# Mutating a minibinder against PTS sugar transporter subunit IIA

Our target is PTS sugar transporter subunit IIA from Mycoplasmopsis pullorum.

Target sequence: MVNLRKLVHADSIFLNVDVSDYQDALSFIAQKFYEKGYVEDSERFFKALMYREDVMSTALSGGIALPHGISSTVLKPTLGIFILNTGVDWNALDDQPVNVIFALALNKEDRDLQIDALQELALCSLDNNFLNDLLAAKSADDVLNIFDEIDEKVIF

Starting minibinder: MSEEEAREARLQMARDLIAQLAIILLIEKYKRGELTMEEVRRGLRISNEGLDEIAGDEEKLKEALSEVVSALRRNQ

Backbone model:
Amino acid sequence: MVNLRKLVHADSIFLNVDVSDYQDALSFIAQKFYEKGYVEDSERFFKALMYREDVMSTALSGGIALPHGISSTVLKPTLGIFILNTGVDWNALDDQPVNVIFALALNKEDRDLQIDALQELALCSLDNNFLNDLLAAKSADDVLNIFDEIDEKVIF
Amino acid sequence: MSEEEAREARLQMARDLIAQLAIILLIEKYKRGELTMEEVRRGLRISNEGLDEIAGDEEKLKEALSEVVSALRRNQ
């Protein structure tokens, strides 16, 4: 059982983001995580994100993507929330652009969290209220409140 | 990178890919009304229990990936 709220921080939430394509988005994510102190090397984390993305798109249907990377440059487990002004193509199976990015950064020591976190994010995204509330958020506090209200139960 | 580290990285990638394919398949069935949320959560748990076996066997990995791709194409 993973508690997504413990992975989200006020400084890991980015509203009104403009990026030109999914590679630009991954570069932006890595730069922001470096600037906020979540990773110690932006280029190494970008390469970790691209390494995973190049094998199979992390986009799911419904306008979301779940880029993620496990790297020794990650200083603490972090879930970044990036709300895009304009959706970008991410090779999603439903051909819809991605408007919301859930970016996950983990060190090797925390790798056991990855699959559970991705699963819980995907399940939360089935609730249209969850995604609509994220798209309407005006502040980091709005997003934190959304995660505070999530049902944290996981059936194992 | 040592041989052991490279092997661990390949296994982690395989587990990651299998997990995402299971997510995609189960969520698509839920959206079509074919599964309840409880059935989706149970399916994810069962998938997690089998990850190491499938990820560590190249033949099983190829078969699992092919089956998911085929199922997704039938429903597009």
């Amino acid at each position: 059982m993973v508690n997504l709220r413990k992975l989200v921080h006020a400084d890991s939430i980015f509203l009104n983001v403009d990026v030109s394509d999914y590679q630009d988005a991954l570069s932006f994510i890595a730069q922001k995580f470096y600037e906020k102190g979540y990773v110690e090397d932006s280029e190494r984390f970008f390469k970790a994100l691209m390494y995973r993305e190049d094998v199979m798109s992390t986009a799911l249907s419904g306008g979301i993507a779940l880029p993620h990377g496990i790297s020794s440059t990650v200083l603490k487990p972090t879930l970044g929330i990036f709300i895009l002004n304009t959706g970008v193509d991410w090779n999603a199976l439903d051909d819809q652009p991605v408007n919301v990015i859930f970016a996950l950064a983990l060190n090797k020591e925390d790798r056991d969290l990855q699959i559970d976190a991705l699963q819980e994010l995907a399940l939360c995204s089935l609730d249209n209220n969850f995604l609509n509330d994220l798209l309407a958020a005006k502040s980091a506090d709005d997003v934190l409140n959304i995660f505070d209200e999530i049902d944290e139960k996981v059936i194992f | 990178m040592s041989e052991e580290e490279a092997r661990e990285a390949r296994l982690q990638m395989a587990r990651d890919l299998i997990a995402q394919l299971a997510i995609i398949l189960l969520i698509e069935k839920y959206k079509r009304g074919e599964l309840t949320m409880e059935e989706v959560r149970r399916g994810l748990r069962i998938s997690n229990e089998g990850l190491d076996e499938i990820a560590g066997d190249e033949e099983k990995l190829k078969e699992a990936l092919s089956e998911v791709v085929s199922a997704l194409r039938r429903n597009q």

Every structure and binding effect we discuss is computed, and none is measured.

## I23Y

We begin in the binder's first helix, where Ile23 rests against the target's Leu118 and Gln119. With tyrosine in its place, computed binding goes down sharply. The binder adopts a different pose, in which Tyr23 lies against the target's Arg52, Val55 and Met56. The likely explanation is that a broad aromatic ring does not fit the space isoleucine fills. The starting design remains the parent sequence.

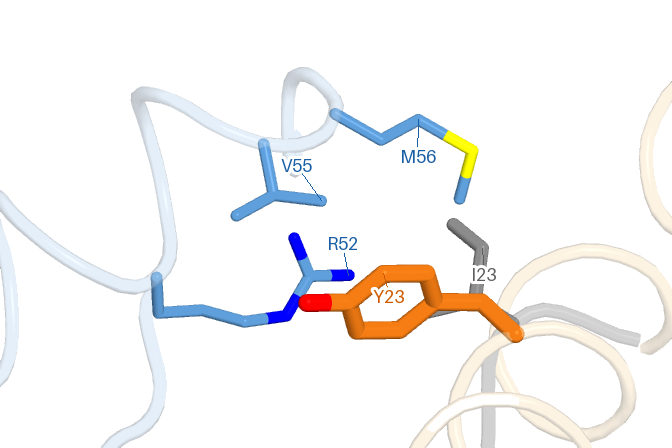
I23Y, with the parent binder overlaid on the mutant's pose, showing the old side chain in gray, the new one in orange and the target's Arg52, Val55 and Met56 in blue. Throughout, dashed lines are the polar contacts of just the one model drawn; the discussion ignores those that don't recur across predictions.

## Y30W

Farther along that helix, Tyr30 leans on the target's Leu126, and we enlarge it to tryptophan. The mutant scores level with the parent sequence. Trp30 reaches the same leucine, while the binder's Lys31 loses touch with it. Apparently a larger ring adds nothing here, and we keep tyrosine.

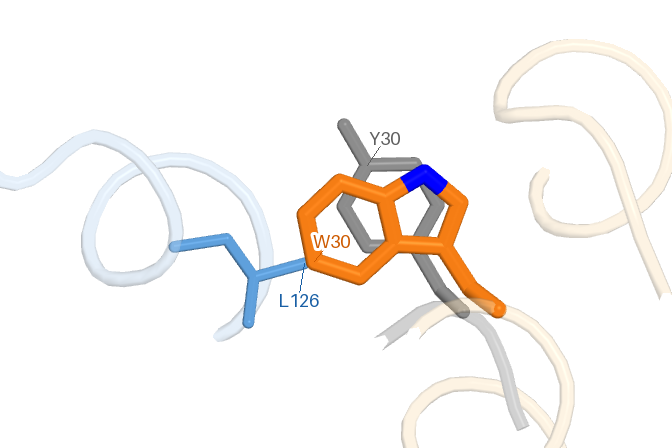
Y30W beside the target's Leu126.

## Q76N

Gln76, at the binder's C-terminus, only grazes the target's Leu93. Shortening it to asparagine leaves computed binding essentially unchanged. The new amide is just as loosely associated with Leu93, so there is probably little to gain or lose. Glutamine stays.

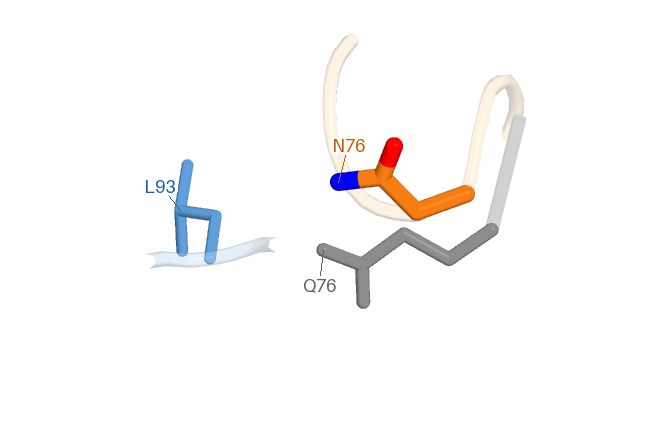
Q76N near the target's Leu93.

## Y30F

Now return to the binder's Tyr30, on the target's Leu126, and remove its hydroxyl. Phenylalanine is predicted to be tolerated, with no real gain. The ring still meets Leu126. Nearby, the binder's Met37 moves from the target's Leu123 to Leu126, and the binder's Lys31 gains a hydrogen bond to the backbone of the target's Ser61. All the aromatics tried perform alike, suggesting that the hydroxyl is dispensable. The parent sequence stands.

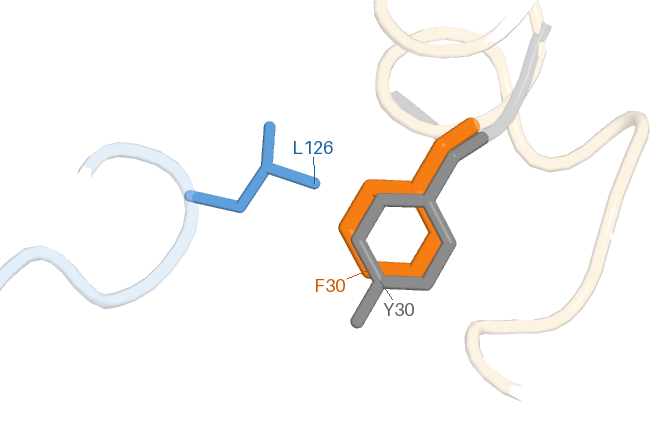
Y30F beside the target's Leu126.

## E28L

Glu28, in the binder's first helix, brushes Ser61 in a target loop. When we exchange its charge for leucine's hydrocarbon, the prediction hardly moves. Leu28 finds no lasting partner, and the binder's Met37 slips off the target's Leu123. A nonpolar side chain seems to have nothing to bury itself against here, so we leave this mutation behind.

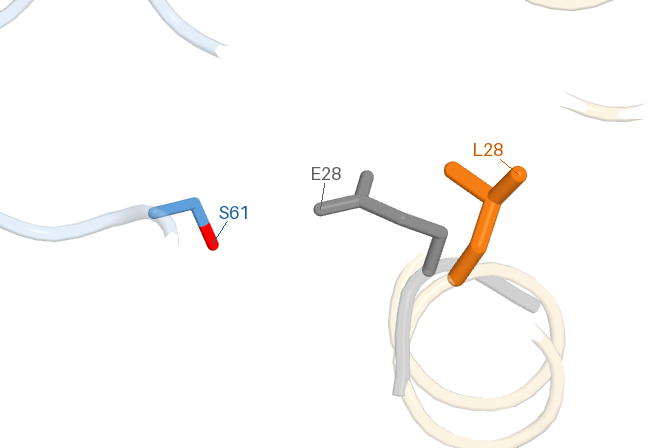
E28L near the target's Ser61.

## A19V

What about adding bulk at Ala19, the small first-helix residue facing the target's Ile115? Valine scores about even with the parent sequence. It touches both Ile115 and Gln119 on the target, and the binder's Ile23 adds contacts with the target's Leu60 and Ala122. However, the binder's Asp16 gives up its hydrogen bond to the target's Gln114. These changes may offset one another, and we retain alanine.

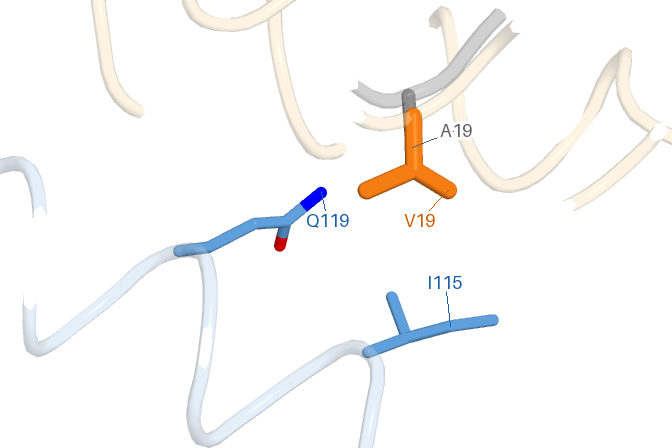
A19V with the target's Ile115 and Gln119.

## M13A

Met13, early in the binder's first helix, lies across Tyr51, Arg52 and Val55 of a target helix. We trim it to alanine, and the mutant comes out behind in the prediction. Ala13 makes no consistent contact with the target. Some contacts form elsewhere, but the binder's Gln20 loses its hydrogen bonds to the target's Arg52 and the backbone of Ser57. Methionine's long nonpolar chain probably both covers this patch and helps seat the helix, so it stays.

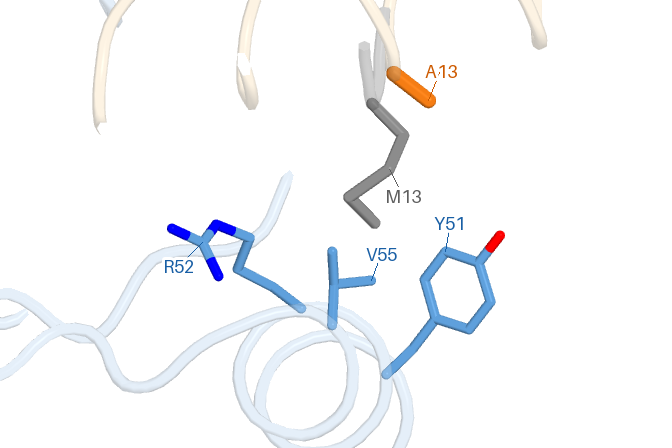
M13A with the target's Tyr51, Arg52 and Val55.

## K31N

The binder's Lys31, in the first helix, hydrogen-bonds to the target's Ser61 and lays its chain against Leu126. Replacing it with asparagine is predicted to be neutral. The shorter side chain scarcely reaches either partner, while the binder's Met37 shifts onto the target's Leu126 and the binder's Val40 meets the target's Leu123. Neighbors may be compensating, or the lysine may contribute little. We do not adopt the mutation.

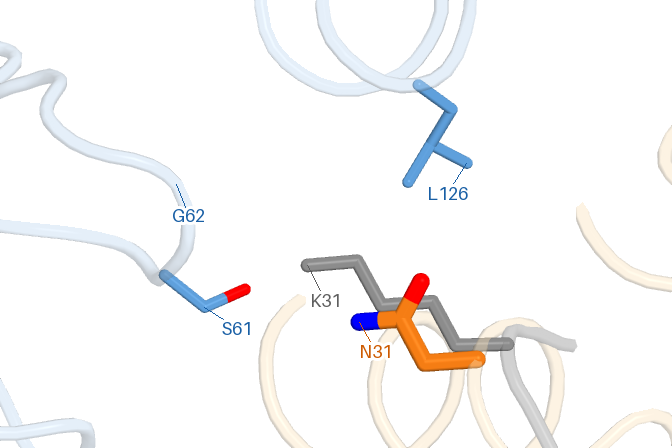
K31N with the target's Ser61, Gly62 and Leu126.

## Q76K

Back at the binder's tail, Gln76, with its faint contact to the target's Leu93, becomes lysine. Computed binding holds steady. Lys76 settles on no target residue, and together with the asparagine result, this suggests that the terminus matters little to the interface. The parent sequence is unchanged.

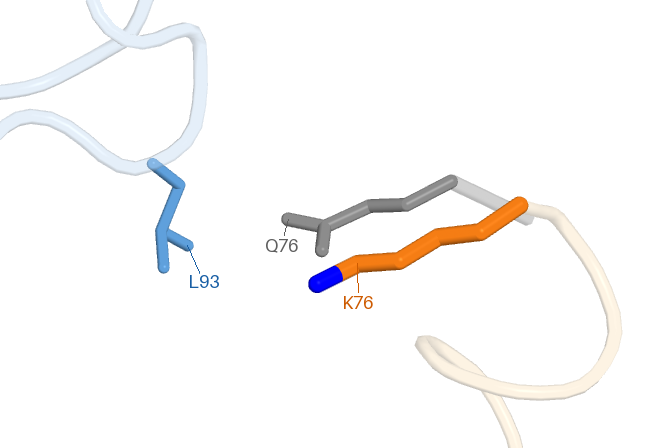
Q76K near the target's Leu93.

## Q12V

Gln12, in the binder's first helix, touches Ile70 on a target strand. Here we try valine, which is shorter and nonpolar, and the mutant ties with the parent sequence in the prediction. Val12 sits against the target's Arg111 instead of Ile70. It looks like one modest contact traded for another, and we continue with glutamine.

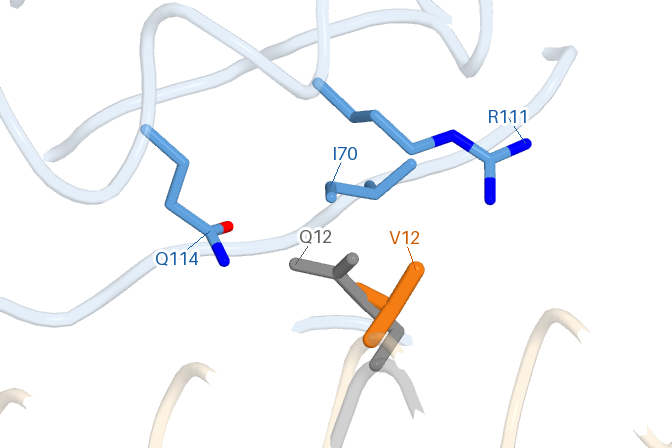
Q12V with the target's Ile70, Arg111 and Gln114.

## Q20E

Consider Gln20, midway along the binder's first helix. It hydrogen-bonds to the target's Arg52 and the backbone of Ser57, and rests on Met56. Turning its amide into a carboxylate is predicted to be tolerated, without an advantage.

Underneath that result, the pose shifts. Glu20 forms a salt bridge with the target's Arg52, hydrogen-bonds to His68 and touches Leu118. The binder's Asp16 gains a salt bridge to the target's Arg111, but the binder's Met13 comes away from the target's Arg52 and Val55. The new charge pairs may simply make up for the lost packing. We stay with glutamine.

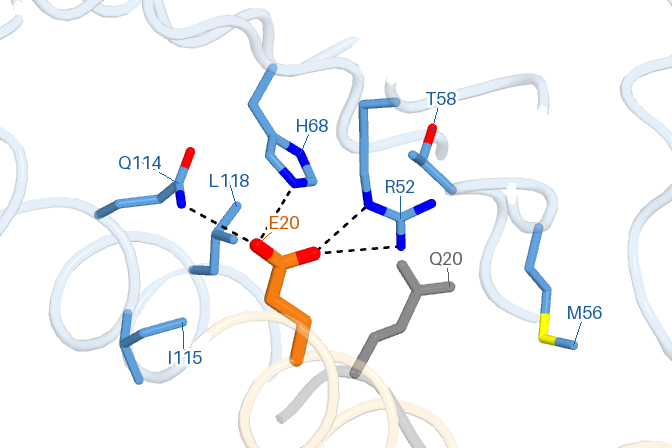
Q20E among target residues including Arg52, Met56, His68 and Leu118.

## M13Y

This time we put tyrosine at the binder's Met13, which spans the target's Tyr51, Arg52 and Val55. The mutation is predicted to be damaging. Of those partners, Tyr13 keeps only Tyr51. Size alone is evidently not enough: a rigid ring probably cannot follow the surface as flexible methionine does. We discard this mutant.

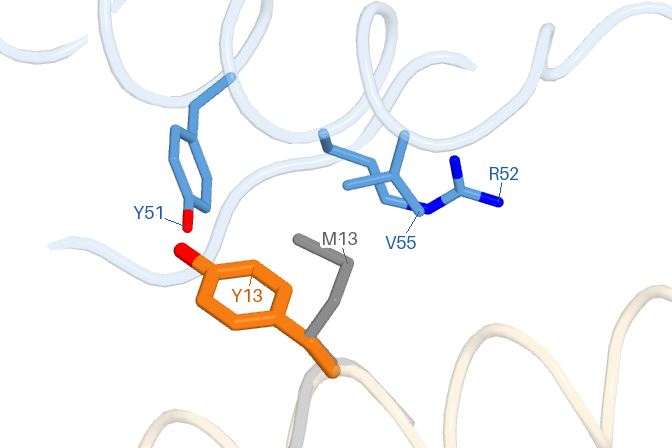
M13Y with the target's Tyr51, Arg52 and Val55.

## M37V

Over in the binder's second helix, Met37 contacts the target's Leu123. With valine there, computed binding is about the same. Val37 only skims the target's Leu123 and Leu126, but the binder's Val40 now meets Leu123, perhaps covering for the missing length. The parent sequence keeps its methionine.

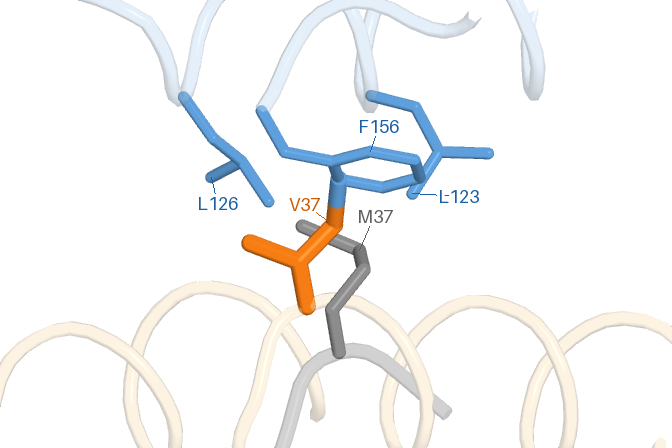
M37V with the target's Leu123, Leu126 and Phe156.

## M37A

Suppose we cut the binder's Met37, with its contact to the target's Leu123, all the way down to alanine. This mutant scores on a par with the parent sequence. Ala37 is at the limit of contact with the target's Leu123 and Leu126, and again the binder's Val40 takes up Leu123. Both substitutions suggest that a long side chain is optional here, though neither earns a place.

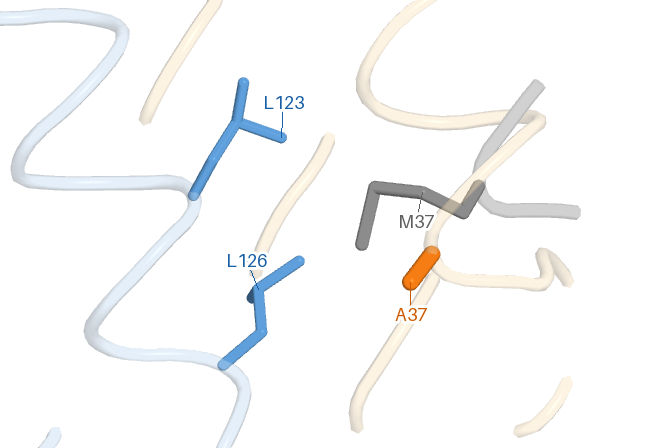
M37A with the target's Leu123 and Leu126.

## M13D

The binder's Met13 has the target's positively charged Arg52 among its partners, along with Tyr51 and Val55. We replace it with negatively charged aspartate, and the mutant scores below the parent sequence.

The pose shifts, and Asp13 pairs with a different target arginine, Arg111. The binder's Asp16 also turns to Arg111, abandoning its salt bridge to the target's Arg52 and its hydrogen bond to His68. Alanine, tyrosine and aspartate all fail to span methionine's patch, which is the likeliest common reason they lose. Met13 remains.

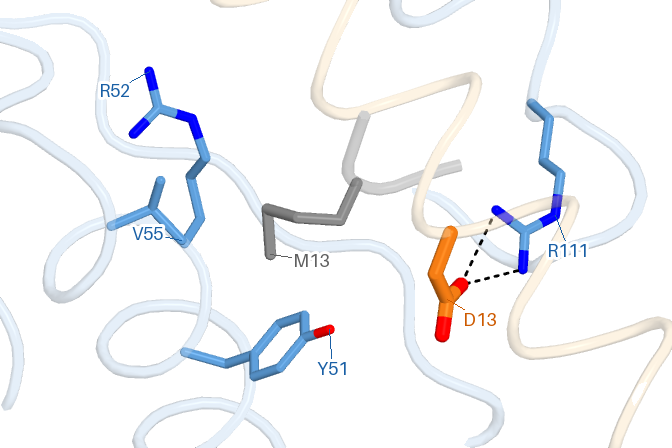
M13D with the target's Tyr51, Arg52, Val55 and Arg111.

## E38R

Glu38, in the binder's second helix, has no regular contact with the target. We reverse its charge with arginine, and computed binding goes up. Arg38 has no steady target partner either, and the binder's Lys31 loses its packing against the target's Leu126, so the contacts do not explain the gain. An effect on overall charge or on the binder's own fold is possible, but that is conjecture. The E38R mutant becomes the parent sequence.

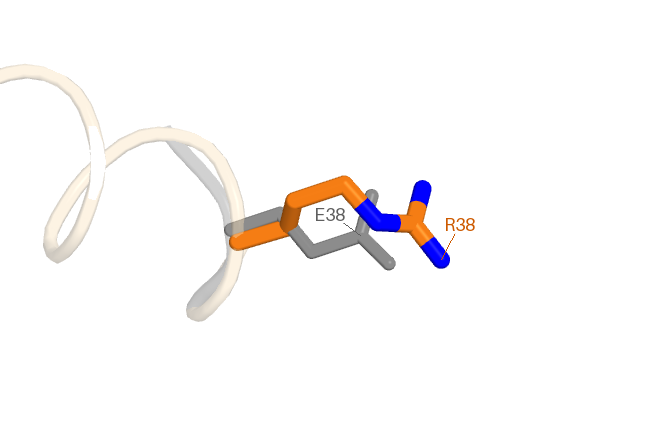
E38R on the binder, with no target residue close enough to be drawn.

## I24Q

In this new parent sequence, Ile24 of the first helix nestles against Leu60 and Leu93, both in target loops. We substitute polar glutamine, and the prediction shows no appreciable change. Gln24 keeps Leu93 but lets go of Leu60. Meanwhile, the backbone of the binder's Ala19 gains a hydrogen bond to the target's Gln119, and the binder's Asn48 loses one to the target's Asp116. The site may be open enough to accept an amide, but we keep isoleucine.

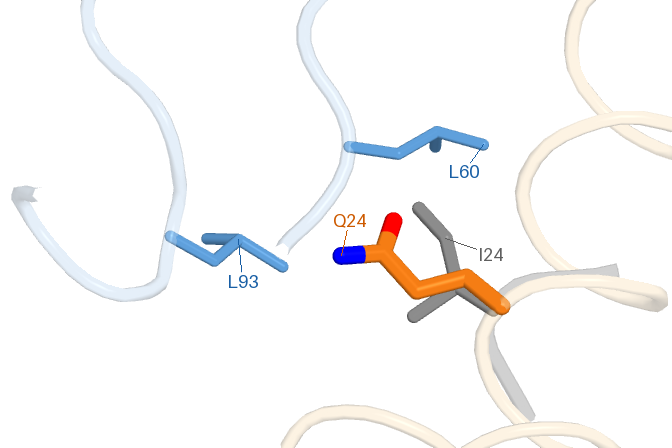
I24Q with the target's Leu60 and Leu93.

## L44F

Leu44, in the binder's second helix, sits against Gln119 and Leu123 of a target helix. We introduce phenylalanine, and the mutant comes out ahead in the prediction. Phe44 has the same partners, so its broad ring plausibly covers them more fully. Elsewhere, the binder's Ile23 and Lys31 regain the target's Leu118 and Leu126, respectively, while the binder's Ile27 leaves the target's Ala122. We carry L44F forward alongside E38R.

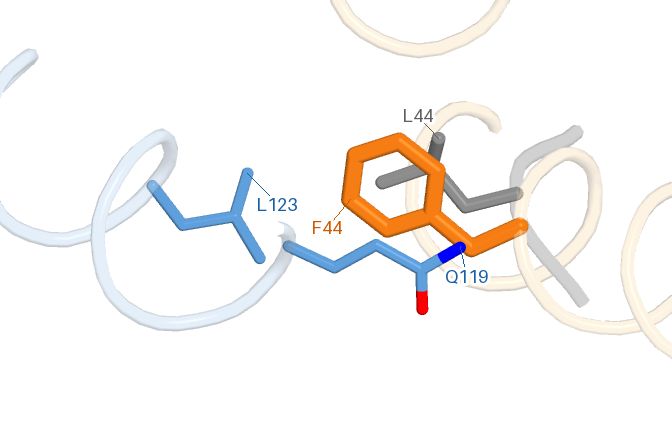
L44F with the target's Gln119 and Leu123.

## The resulting design

The best design overall is E38R+L44F. Its predicted binding is far above that of the starting design, and its interface is modelled with confidence.

Final sequence: MSEEEAREARLQMARDLIAQLAIILLIEKYKRGELTMREVRRGFRISNEGLDEIAGDEEKLKEALSEVVSALRRNQ

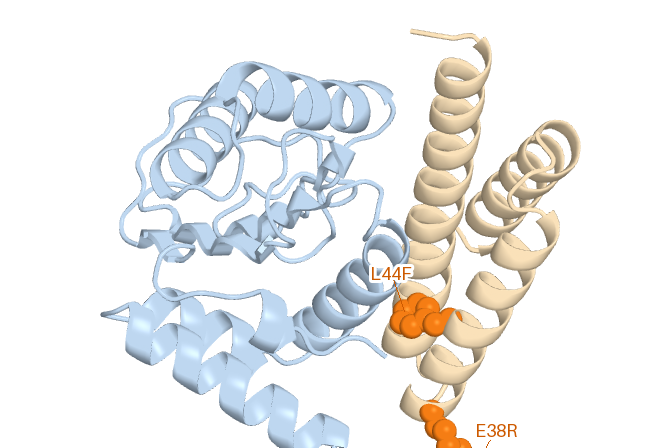
The whole final complex, with the target in pale blue, the binder in pale orange and the side chains of E38R+L44F as orange spheres.

## What this target wants from a binder

The predictions favor a first helix held by well-fitted nonpolar side chains. Binder position 13 prefers long, flexible methionine across the target's Tyr51, Arg52 and Val55. Position 23 prefers compact isoleucine to tyrosine against the target's Leu118 and Gln119. The binder's Leu17 and Leu21 also cover the target's Met56, although neither is tested here.

Between positions 13 and 23 lies a polar network. The binder's Asp16, also untested, engages the target's Arg52, His68 and Gln114, while position 20 reaches Arg52 about equally well as glutamine or glutamate.

On the second helix, the predictions favor phenylalanine over leucine at position 44, against the target's Gln119 and Leu123. They also favor arginine over glutamate at position 38, for reasons the contacts leave open. Binder positions 12, 19, 24, 28, 30, 31, 37 and 76 accept the substitutions tried, with no predicted benefit.

What the predictions argue against is a bulky ring at binder position 23, and a tiny, aromatic or acidic replacement at position 13. They also caution against prizing a new salt bridge when it costs the packing that holds the helix in place.